# Mutating an antibody against a Halobacteriovorax FHA domain-containing protein

The target was an FHA domain-containing protein from Halobacteriovorax.

Target sequence (residues cited without a prefix): MICFEITDSSTPYILGSHTYKGNILTIGHSNSCTLIDPKSENLEMSLSKDKLYIENLRAGYFYKVNGKKISGKKVIAKGDVVNFSNITFTVLEFSYNHIDPITDIDNLYKKRIEESPELEEILSLIEKEFIHLEKIKYDEK

Starting Fv (heavy chain H:, light chain L:, each numbered sequentially): VH: QVQLVESGGNVVQPGRSLRLSCTASGFTSKNATYHWVRQAPDKGLEWVAIILNSNSKRFYADSVKGRFTISRDNSKDTLYLQMNSLRAEDTAVYYCAKFKYDIQTNKLTQVWGQGTTVTVSS VL: DIQMTQSPSTLSASVGDRVTITCRASQSISALLAWYQQKPGKAPKLLIYKVSILQSGVPSRFSGSGSGTEFTLTISGLQPDDFATYYCQQVLTVFTFGQGTKVEIK

The predicted pose of the binder on its target:
Amino acid sequence: MICFEITDSSTPYILGSHTYKGNILTIGHSNSCTLIDPKSENLEMSLSKDKLYIENLRAGYFYKVNGKKISGKKVIAKGDVVNFSNITFTVLEFSYNHIDPITDIDNLYKKRIEESPELEEILSLIEKEFIHLEKIKYDEK
Amino acid sequence: QVQLVESGGNVVQPGRSLRLSCTASGFTSKNATYHWVRQAPDKGLEWVAIILNSNSKRFYADSVKGRFTISRDNSKDTLYLQMNSLRAEDTAVYYCAKFKYDIQTNKLTQVWGQGTTVTVSS
Amino acid sequence: DIQMTQSPSTLSASVGDRVTITCRASQSISALLAWYQQKPGKAPKLLIYKVSILQSGVPSRFSGSGSGTEFTLTISGLQPDDFATYYCQQVLTVFTFGQGTKVEIK
Repeated sequence: MICFEITDSSTPYILGSHTYKGNILTIGHSNSCTLIDPKSENLEMSLSKDKLYIENLRAGYFYKVNGKKISGKKVIAKGDVVNFSNITFTVLEFSYNHIDPITDIDNLYKKRIEESPELEEILSLIEKEFIHLEKIKYDEK
Repeated sequence: QVQLVESGGNVVQPGRSLRLSCTASGFTSKNATYHWVRQAPDKGLEWVAIILNSNSKRFYADSVKGRFTISRDNSKDTLYLQMNSLRAEDTAVYYCAKFKYDIQTNKLTQVWGQGTTVTVSS
Repeated sequence: DIQMTQSPSTLSASVGDRVTITCRASQSISALLAWYQQKPGKAPKLLIYKVSILQSGVPSRFSGSGSGTEFTLTISGLQPDDFATYYCQQVLTVFTFGQGTKVEIK
């Protein structure tokens, strides 16, 4: 679970506080991004165990954490302010223990479809089946 | 149940000022955005202004920039639209709305008021 | 400002018909388009967000498609409750609505 607030954006629809139940969240111009901003480079937030990471996905691009210029992958924490492209957000809360396995499956298949668009139809069918199986397993517990 | 109630609509002369209010009841949200949308008689919808709940970031349509100001009083859960230098083309029903976007489902929960009428005429 | 142009302005149809409404943006808005329904004397109702995501309580006969600059709202099997005015809205920047499409009973 990743909670954050977008306080500035050139794309008003993404403004405000968000709670995301998943390990990987992307913001940027790609249509596969969790939040789309066509004027922004792609940025990834990833939750691994009890650490939240941020990374710009374009080589040579920079972002700021609390005003400090960063390139590459960085651990961020509650209260950190991130600026990249035309977007500013604040980290509100995150927890690894609340990760939704169905969301992880969905993110995996979105990424594979982006890598191999010609396989979209079959990958979508396989994803649907894995999500169905995961729901059955969850309900039986 | 969430309700939005607009007030302050009136008949005024061009060049005058008017302040609209929008009061929410039974609902508080940390991650909502607040909007004013207007509709002139027998015309389509026109978005007017937006404000964030948490940091007061504000956006305006070009047609109202410099004349209208959106604001909030979080202690009263009230949204305001200060309208200065009113023109005949500002004549409309003004709706307030509260939007909450769900990043997980891509669904946008919306609550709309019933509207308040502003008439600007000589 | 991004201009949104809807066509047709008015559409006459019968119950059971398939209705298609087109919306064109003056520049690319990616997938950042919403569709609204409005009945006389009522506030607008959001039907579809981000081109194709049906909102809670919206019947499955409503669907949306498109990307970039051209978008469509389709109503498959028109019902009496669907006679209304429909608006597209770009949500990329300072939100703008199309002029509206009135769907009337034939």

All structures and binding outcomes here are computational predictions, not laboratory measurements.

## The heavy-chain loops

In round 1, following H:T33N, the complex with the target was predicted to be less stable. H:Thr33, in CDR-H1, had only grazed the target's Leu15, and the mutant could not be placed reliably. A more polar amide may have suited that hydrophobic neighbour poorly. The starting design remained the baseline.

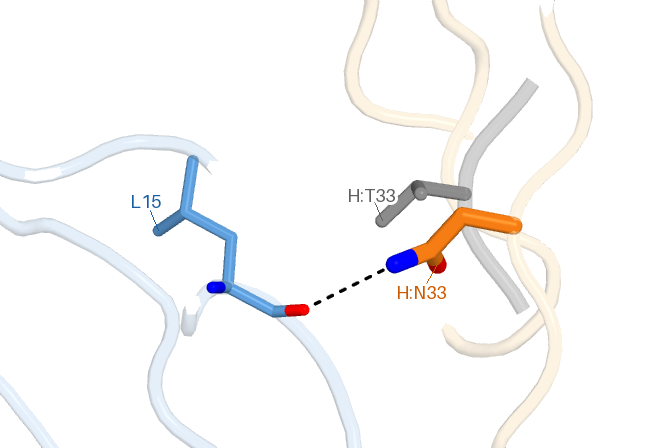
H:T33N beside Leu15, with the old side chain in gray, the new one in orange and the target in blue. In every panel, a dashed line is a polar contact in that particular model; the discussion ignores those that don't recur across predictions.

In round 2, H:I103V + L:A31I was likely a large setback for predicted binding. H:Ile103, in CDR-H3, had nestled among Phe4, His18, Tyr20, Leu25, Thr34 and Leu35, a largely hydrophobic patch, while L:Ala31 in CDR-L1 had no lasting contact. Valine shortened one side chain and isoleucine enlarged the other, but without a dependable model of the complex, neither could be blamed.

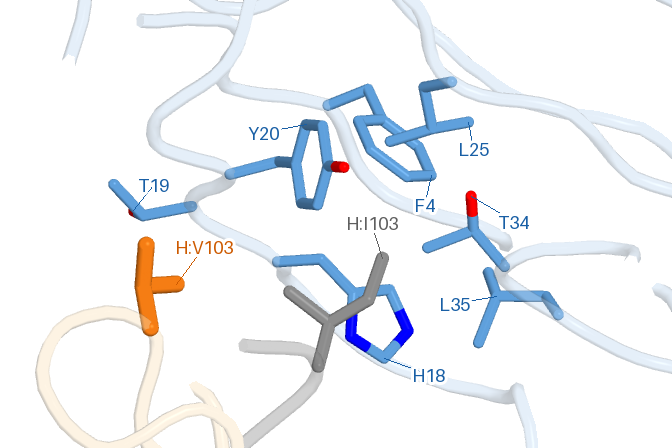
H:I103V overlaid on the earlier pose, among target residues including Phe4, His18, Tyr20 and Leu35.

Round 3 tried H:K57L + H:F59Y: by prediction, probably a much worse binder. In CDR-H2, H:Lys57 had formed a salt bridge with Asp8, and H:Phe59 had rested against Leu15. No clear binding mode emerged. Removing the positive charge was a plausible cause, although the added tyrosine hydroxyl could also have mattered.

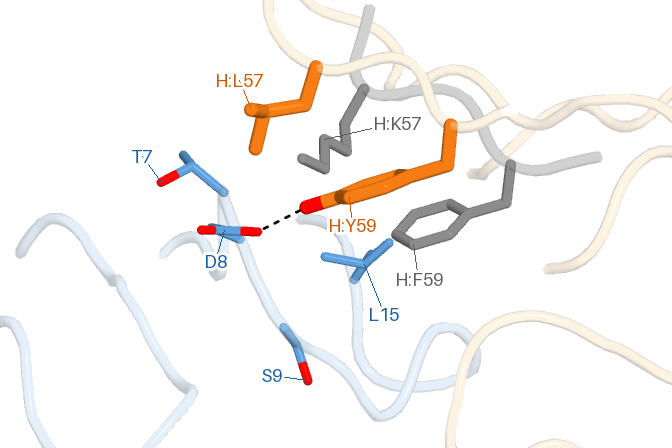
H:K57L + H:F59Y near the target's Thr7, Asp8, Ser9 and Leu15.

Following H:T33A in round 4, the modelled complex was far less stable, and its geometry uncertain. The faint contact between H:Thr33 and Leu15 hardly explained this. Since asparagine and alanine both fared worse, threonine's branched shape may have supported the surrounding loops.

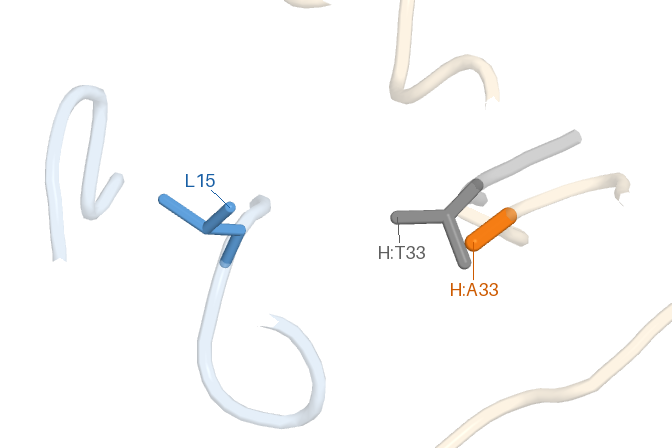
H:T33A beside the target's Leu15.

H:S54D, in round 5, was predicted to be a large setback. H:Ser54 in CDR-H2 had hydrogen-bonded to Glu5, and the mutant found no convincing placement. Aspartate would have brought a negative charge up to that glutamate, so repulsion was a reasonable inference.

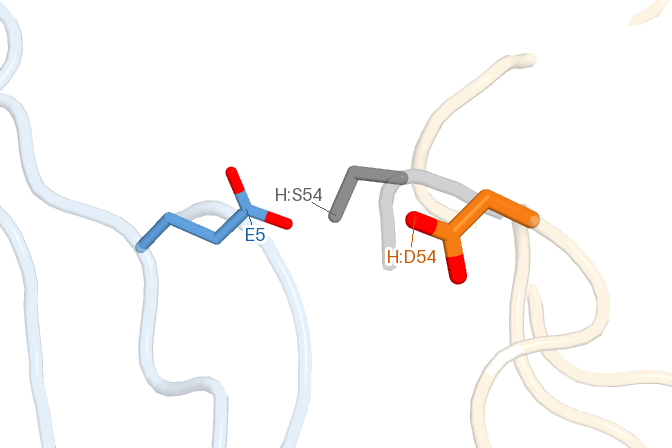
H:S54D beside the target's Glu5.

## CDR-H3 and the light-chain face around Pro38

Round 6 brought H:F99Q + L:L92A: probably a better binder, as computed, and the new baseline. Neither H:Phe99 nor its replacement in CDR-H3 engaged the target consistently. In CDR-L3, L:Ala92 kept leucine's contact with Pro38 and added a hydrogen bond from its backbone to Thr11.

Nearby, L:Ser30 switched its hydrogen bond from the target's Asn31 to the backbone of His29, while L:Ala31 settled against that asparagine and bonded to it through its own backbone. H:Ser54 lost its bond to Glu5. The smaller L:Ala92 may have let the light chain sit closer, but neither mutation was tested alone.

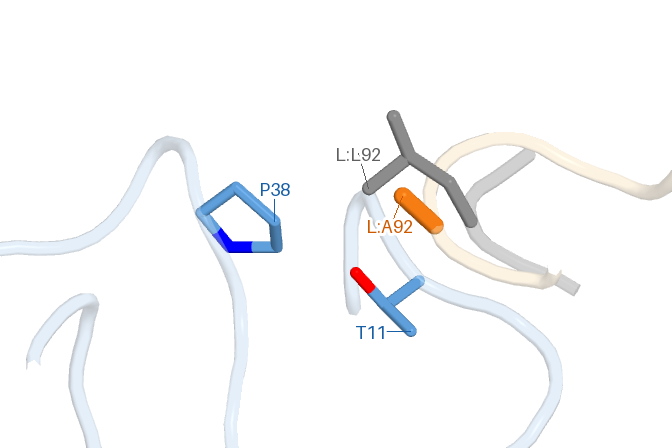
L:L92A with the target's Thr11 and Pro38.

After H:T105Y in round 7, the complex was predicted to be far less stable. Neither threonine nor tyrosine at this CDR-H3 position held a contact with the target, so the contacts left the loss unexplained.

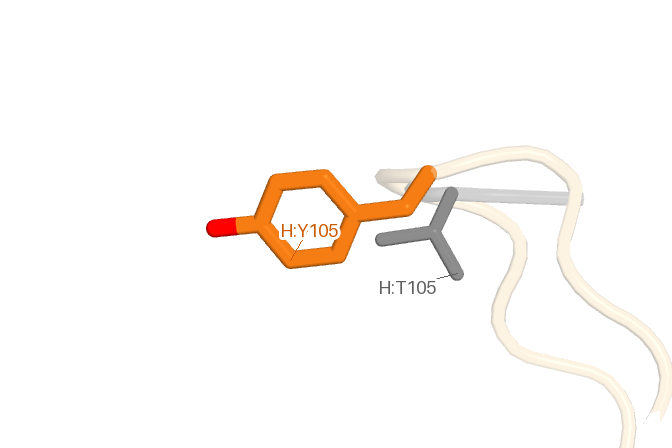
H:T105Y, with no target residue near enough to be drawn.

In round 8, L:S30F + L:Y49Q was likely a major setback for modelled binding. L:Ser30 had bonded to the His29 backbone and touched Pro38, while the framework residue L:Tyr49 had leaned on Tyr13. The mutant had no trustworthy pose. Replacing a small hydrogen-bonding residue with a bulky ring, or removing an aromatic partner of Tyr13, could each have hurt.

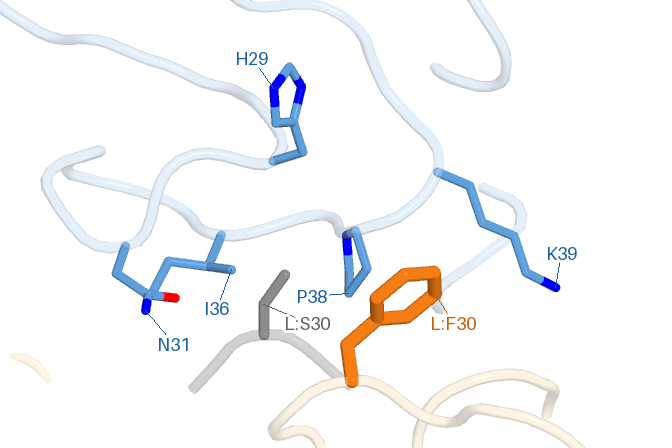
L:S30F near the target's His29, Asn31, Ile36, Pro38 and Lys39.

Round 9 tested H:Y101F + H:N106L: a much worse binder was the prediction. In CDR-H3, H:Tyr101 had lain against Leu35 and H:Asn106 had brushed Thr34. Both mutations removed polar groups that might have helped organize the loop, but the resulting structure was too uncertain to tell.

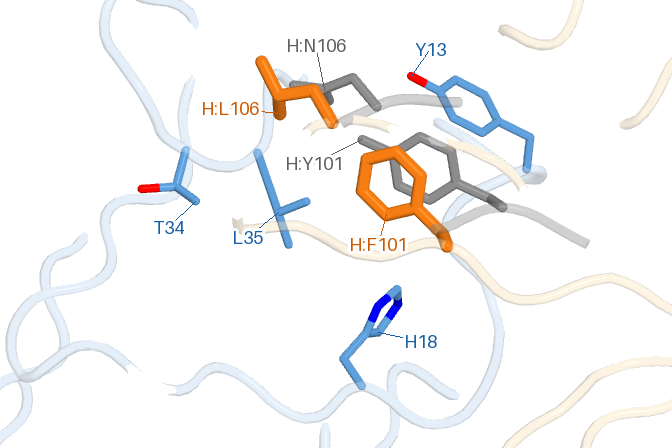
H:Y101F + H:N106L with the target's Tyr13, His18, Thr34 and Leu35.

Following H:F59L + L:L32K + L:A92S in round 10, the computed complex was far less stable and had no well-defined arrangement. H:Phe59 had covered Pro12 and Leu15, L:Leu32 in CDR-L1 had met Ile36 and Pro38, and L:Ala92 had engaged Thr11 and Pro38. A charged lysine against nonpolar side chains was a natural suspect, though the other mutations could have contributed.

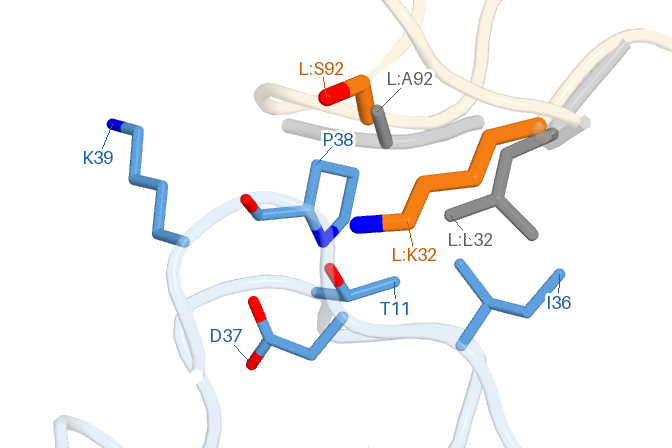
L:L32K + L:A92S overlaid on the earlier pose, near target residues including Thr11, Ile36 and Pro38.

## CDR-L3 and the target's Tyr13

H:N31S + L:F95L, in round 11, was likely a wash for predicted binding. In CDR-H1, H:Asn31 had skimmed Ser17, and serine skimmed both Gly16 and Ser17. In CDR-L3, L:Leu95 reached Tyr13, whereas phenylalanine had lacked a steady partner.

Elsewhere, H:Ile50 met Pro12, and hydrogen bonds formed from H:Ser54 to Glu5 and from H:Lys100 to the Ser17 backbone. Light-chain contacts with His29, Asn31 and Ile36 were lost, perhaps cancelling those gains. The baseline was unchanged.

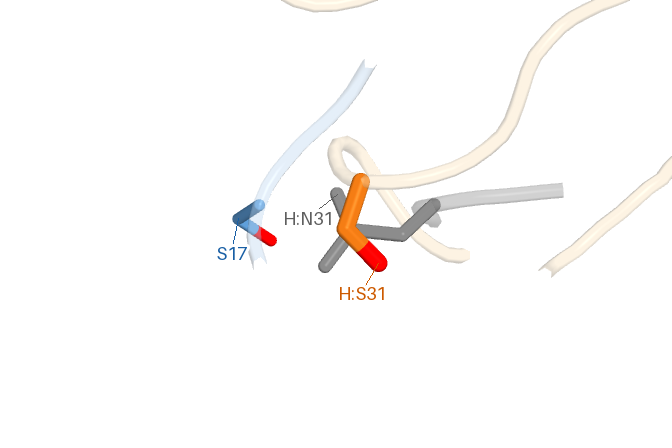
H:N31S beside the target's Ser17.

Round 12 introduced L:V91Y: probably a better binder, by prediction, and it was carried forward. This CDR-L3 position touched Tyr13 before and after, but an aromatic ring presumably offered the target's tyrosine a broader surface than valine had. The gain came even though L:Tyr49 let go of Tyr13 and L:Lys50 of Ile36.

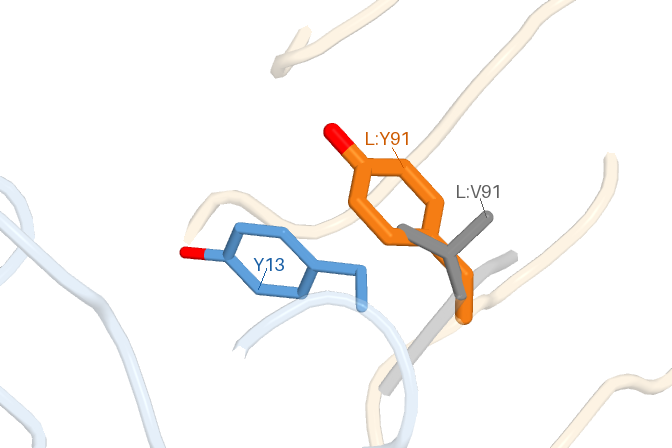
L:V91Y beside the target's Tyr13.

## CDR-L1 and the hydrophobic contacts of both chains

With L:S28D + L:A31N + L:L32M in round 13, the complex was predicted to be far less stable. L:Asp28 lost serine's slight contact with Pro38. L:Asn31 hydrogen-bonded to the target's Asn31, replacing alanine's packing and backbone bond, while L:Met32 kept leucine's partners Tyr13, Ile36 and Pro38. H:Ser54 regained Glu5, but H:Phe59 lost Pro12 and L:Ser30 lost His29. Poorer packing may have outweighed the new polar contacts, though no single mutation could be held responsible.

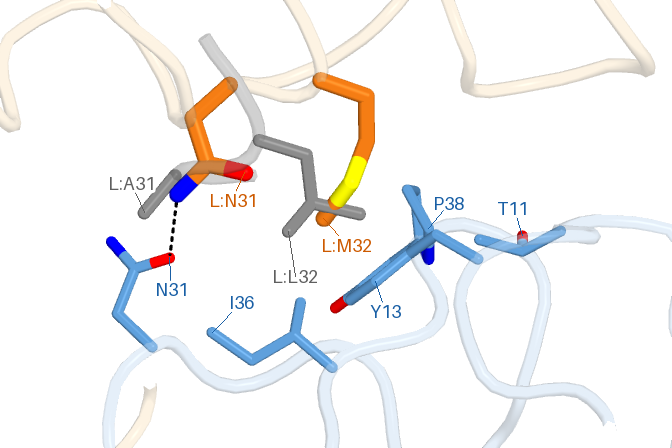
L:A31N + L:L32M with the target's Thr11, Tyr13, Asn31, Ile36 and Pro38.

In round 14, H:L52I + L:I29F + L:A31I was likely an improvement in computed binding, and became the baseline. H:Ile52 in CDR-H2 preserved leucine's contact with Leu15, and L:Phe29 gave up a marginal one with Pro38. L:Ile31 lost alanine's backbone bond but spread across both Asn31 and Ile36 of the target.

L:Ser30 moved its hydrogen bond from His29 back to Asn31, H:Asn31 lost one to the Ser17 backbone, and H:Phe59 left Pro12. Added hydrophobic contact with Ile36 may have paid for these losses, although L:A31I was not isolated and had been part of the setback in round 2.

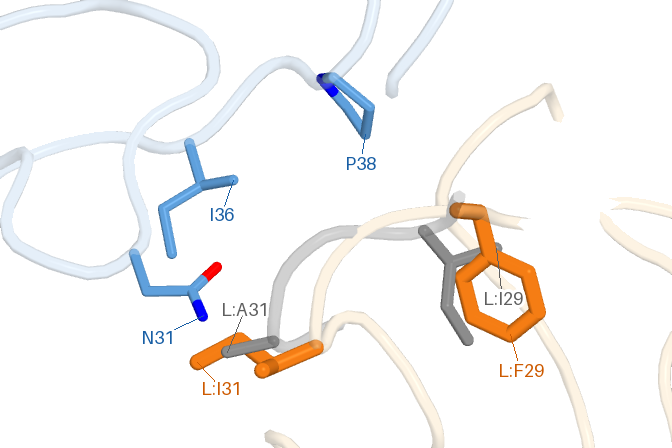
L:I29F + L:A31I near the target's Asn31, Ile36 and Pro38.

Round 15 combined H:I52G + H:I103V + L:V94L: probably a better binder, as modelled, and all three joined the baseline. H:Gly52 retained only a trace of the Leu15 contact. H:Val103 no longer reached Phe4 but held His18, Tyr20, Thr34 and Leu35. In CDR-L3, L:Leu94 exchanged valine's backbone-to-backbone bond with Ser10 for packing against Pro12.

H:Phe59 shifted from Leu15 to Pro12, H:Lys57 pressed against Asp8, and H:Asn31 recovered its Ser17 bond, while H:Gln104 lost Tyr20 and L:Ser30 its bond to Asn31. Better coverage of the nonpolar Pro12 ring was one possible explanation. Both mutations from round 2 were now in the baseline, suggesting that their effect depended on the surrounding sequence.

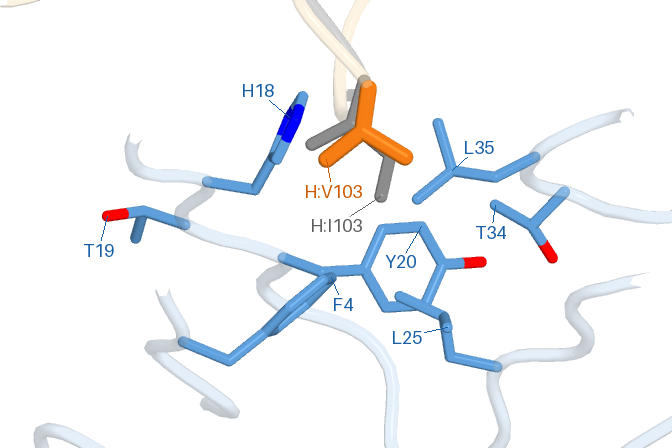
H:I103V among target residues including Phe4, His18, Tyr20, Thr34 and Leu35.

Following L:L32M alone in round 16, the predicted complex was less stable. Methionine kept Tyr13 and Ile36 but lost Pro38, and new contacts of H:Gln104 with Tyr20 and L:Phe95 with Tyr13 did not compensate. Methionine had reached Pro38 in round 13, so branched leucine's advantage probably lay in shape or lower flexibility more than in reach.

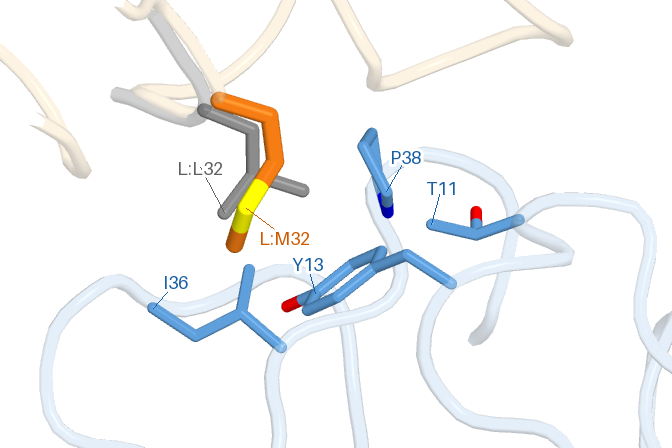
L:L32M with the target's Thr11, Tyr13, Ile36 and Pro38.

In round 17, H:Y101W + L:L32E was predicted to be a large setback. H:Tyr101 had fitted against Tyr13 and Leu35, and L:Leu32 against Tyr13, Ile36 and Pro38. The mutant could not be positioned with any certainty. Tryptophan may have crowded its site, or glutamate may have been costly to bury against a hydrophobic surface.

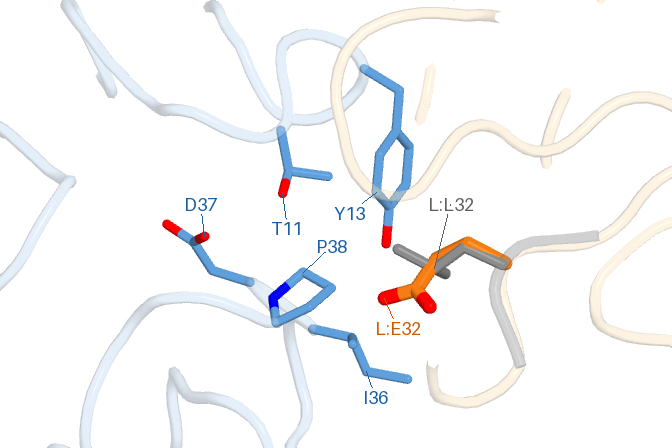
L:L32E overlaid on the earlier pose, near target residues including Tyr13, Ile36, Asp37 and Pro38.

## The whole interface

The best design came from round 15 and was predicted to bind far better than the start. It carried H:L52G + H:F99Q + H:I103V + L:I29F + L:A31I + L:V91Y + L:L92A + L:V94L.

Its sequence: VH: QVQLVESGGNVVQPGRSLRLSCTASGFTSKNATYHWVRQAPDKGLEWVAIIGNSNSKRFYADSVKGRFTISRDNSKDTLYLQMNSLRAEDTAVYYCAKQKYDVQTNKLTQVWGQGTTVTVSS VL: DIQMTQSPSTLSASVGDRVTITCRASQSFSILLAWYQQKPGKAPKLLIYKVSILQSGVPSRFSGSGSGTEFTLTISGLQPDDFATYYCQQYATLFTFGQGTKVEIK

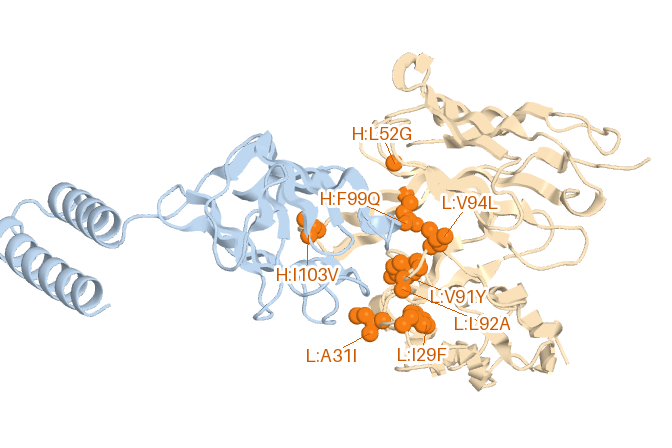
The final complex, with the target in pale blue, the binder in pale orange and side chains that differ from the start as orange spheres.

The predictions favored hydrophobic and aromatic coverage of Pro12, Tyr13, Ile36 and Pro38. Single mutations gave the clearest evidence, supporting aromatic L:Tyr91 against Tyr13 and branched L:Leu32 across Tyr13, Ile36 and Pro38. Combined mutations supported nonpolar L:Ile31 by Ile36, L:Leu94 on Pro12, and small L:Ala92 with its backbone bonded to Thr11. H:Ile50, H:Phe59 and L:Phe95 also surrounded Pro12.

In CDR-H3, the favored design set H:Tyr101 against Tyr13 and Leu35, and a branched aliphatic residue, H:Val103, into the patch around His18 and Tyr20. Its polar anchors were the salt bridge from positive H:Lys57 to Asp8, and hydrogen bonds to the target's backbone from H:Asn31 and H:Lys100 at Ser17 and from H:Gln104 at Lys21.

The predictions disfavored an acid facing Glu5, methionine in place of L:Leu32 and, on evidence from combinations only, either charge at that position. They also favored keeping H:Thr33 and H:Thr105, where substitutions were costly despite little or no contact with the target.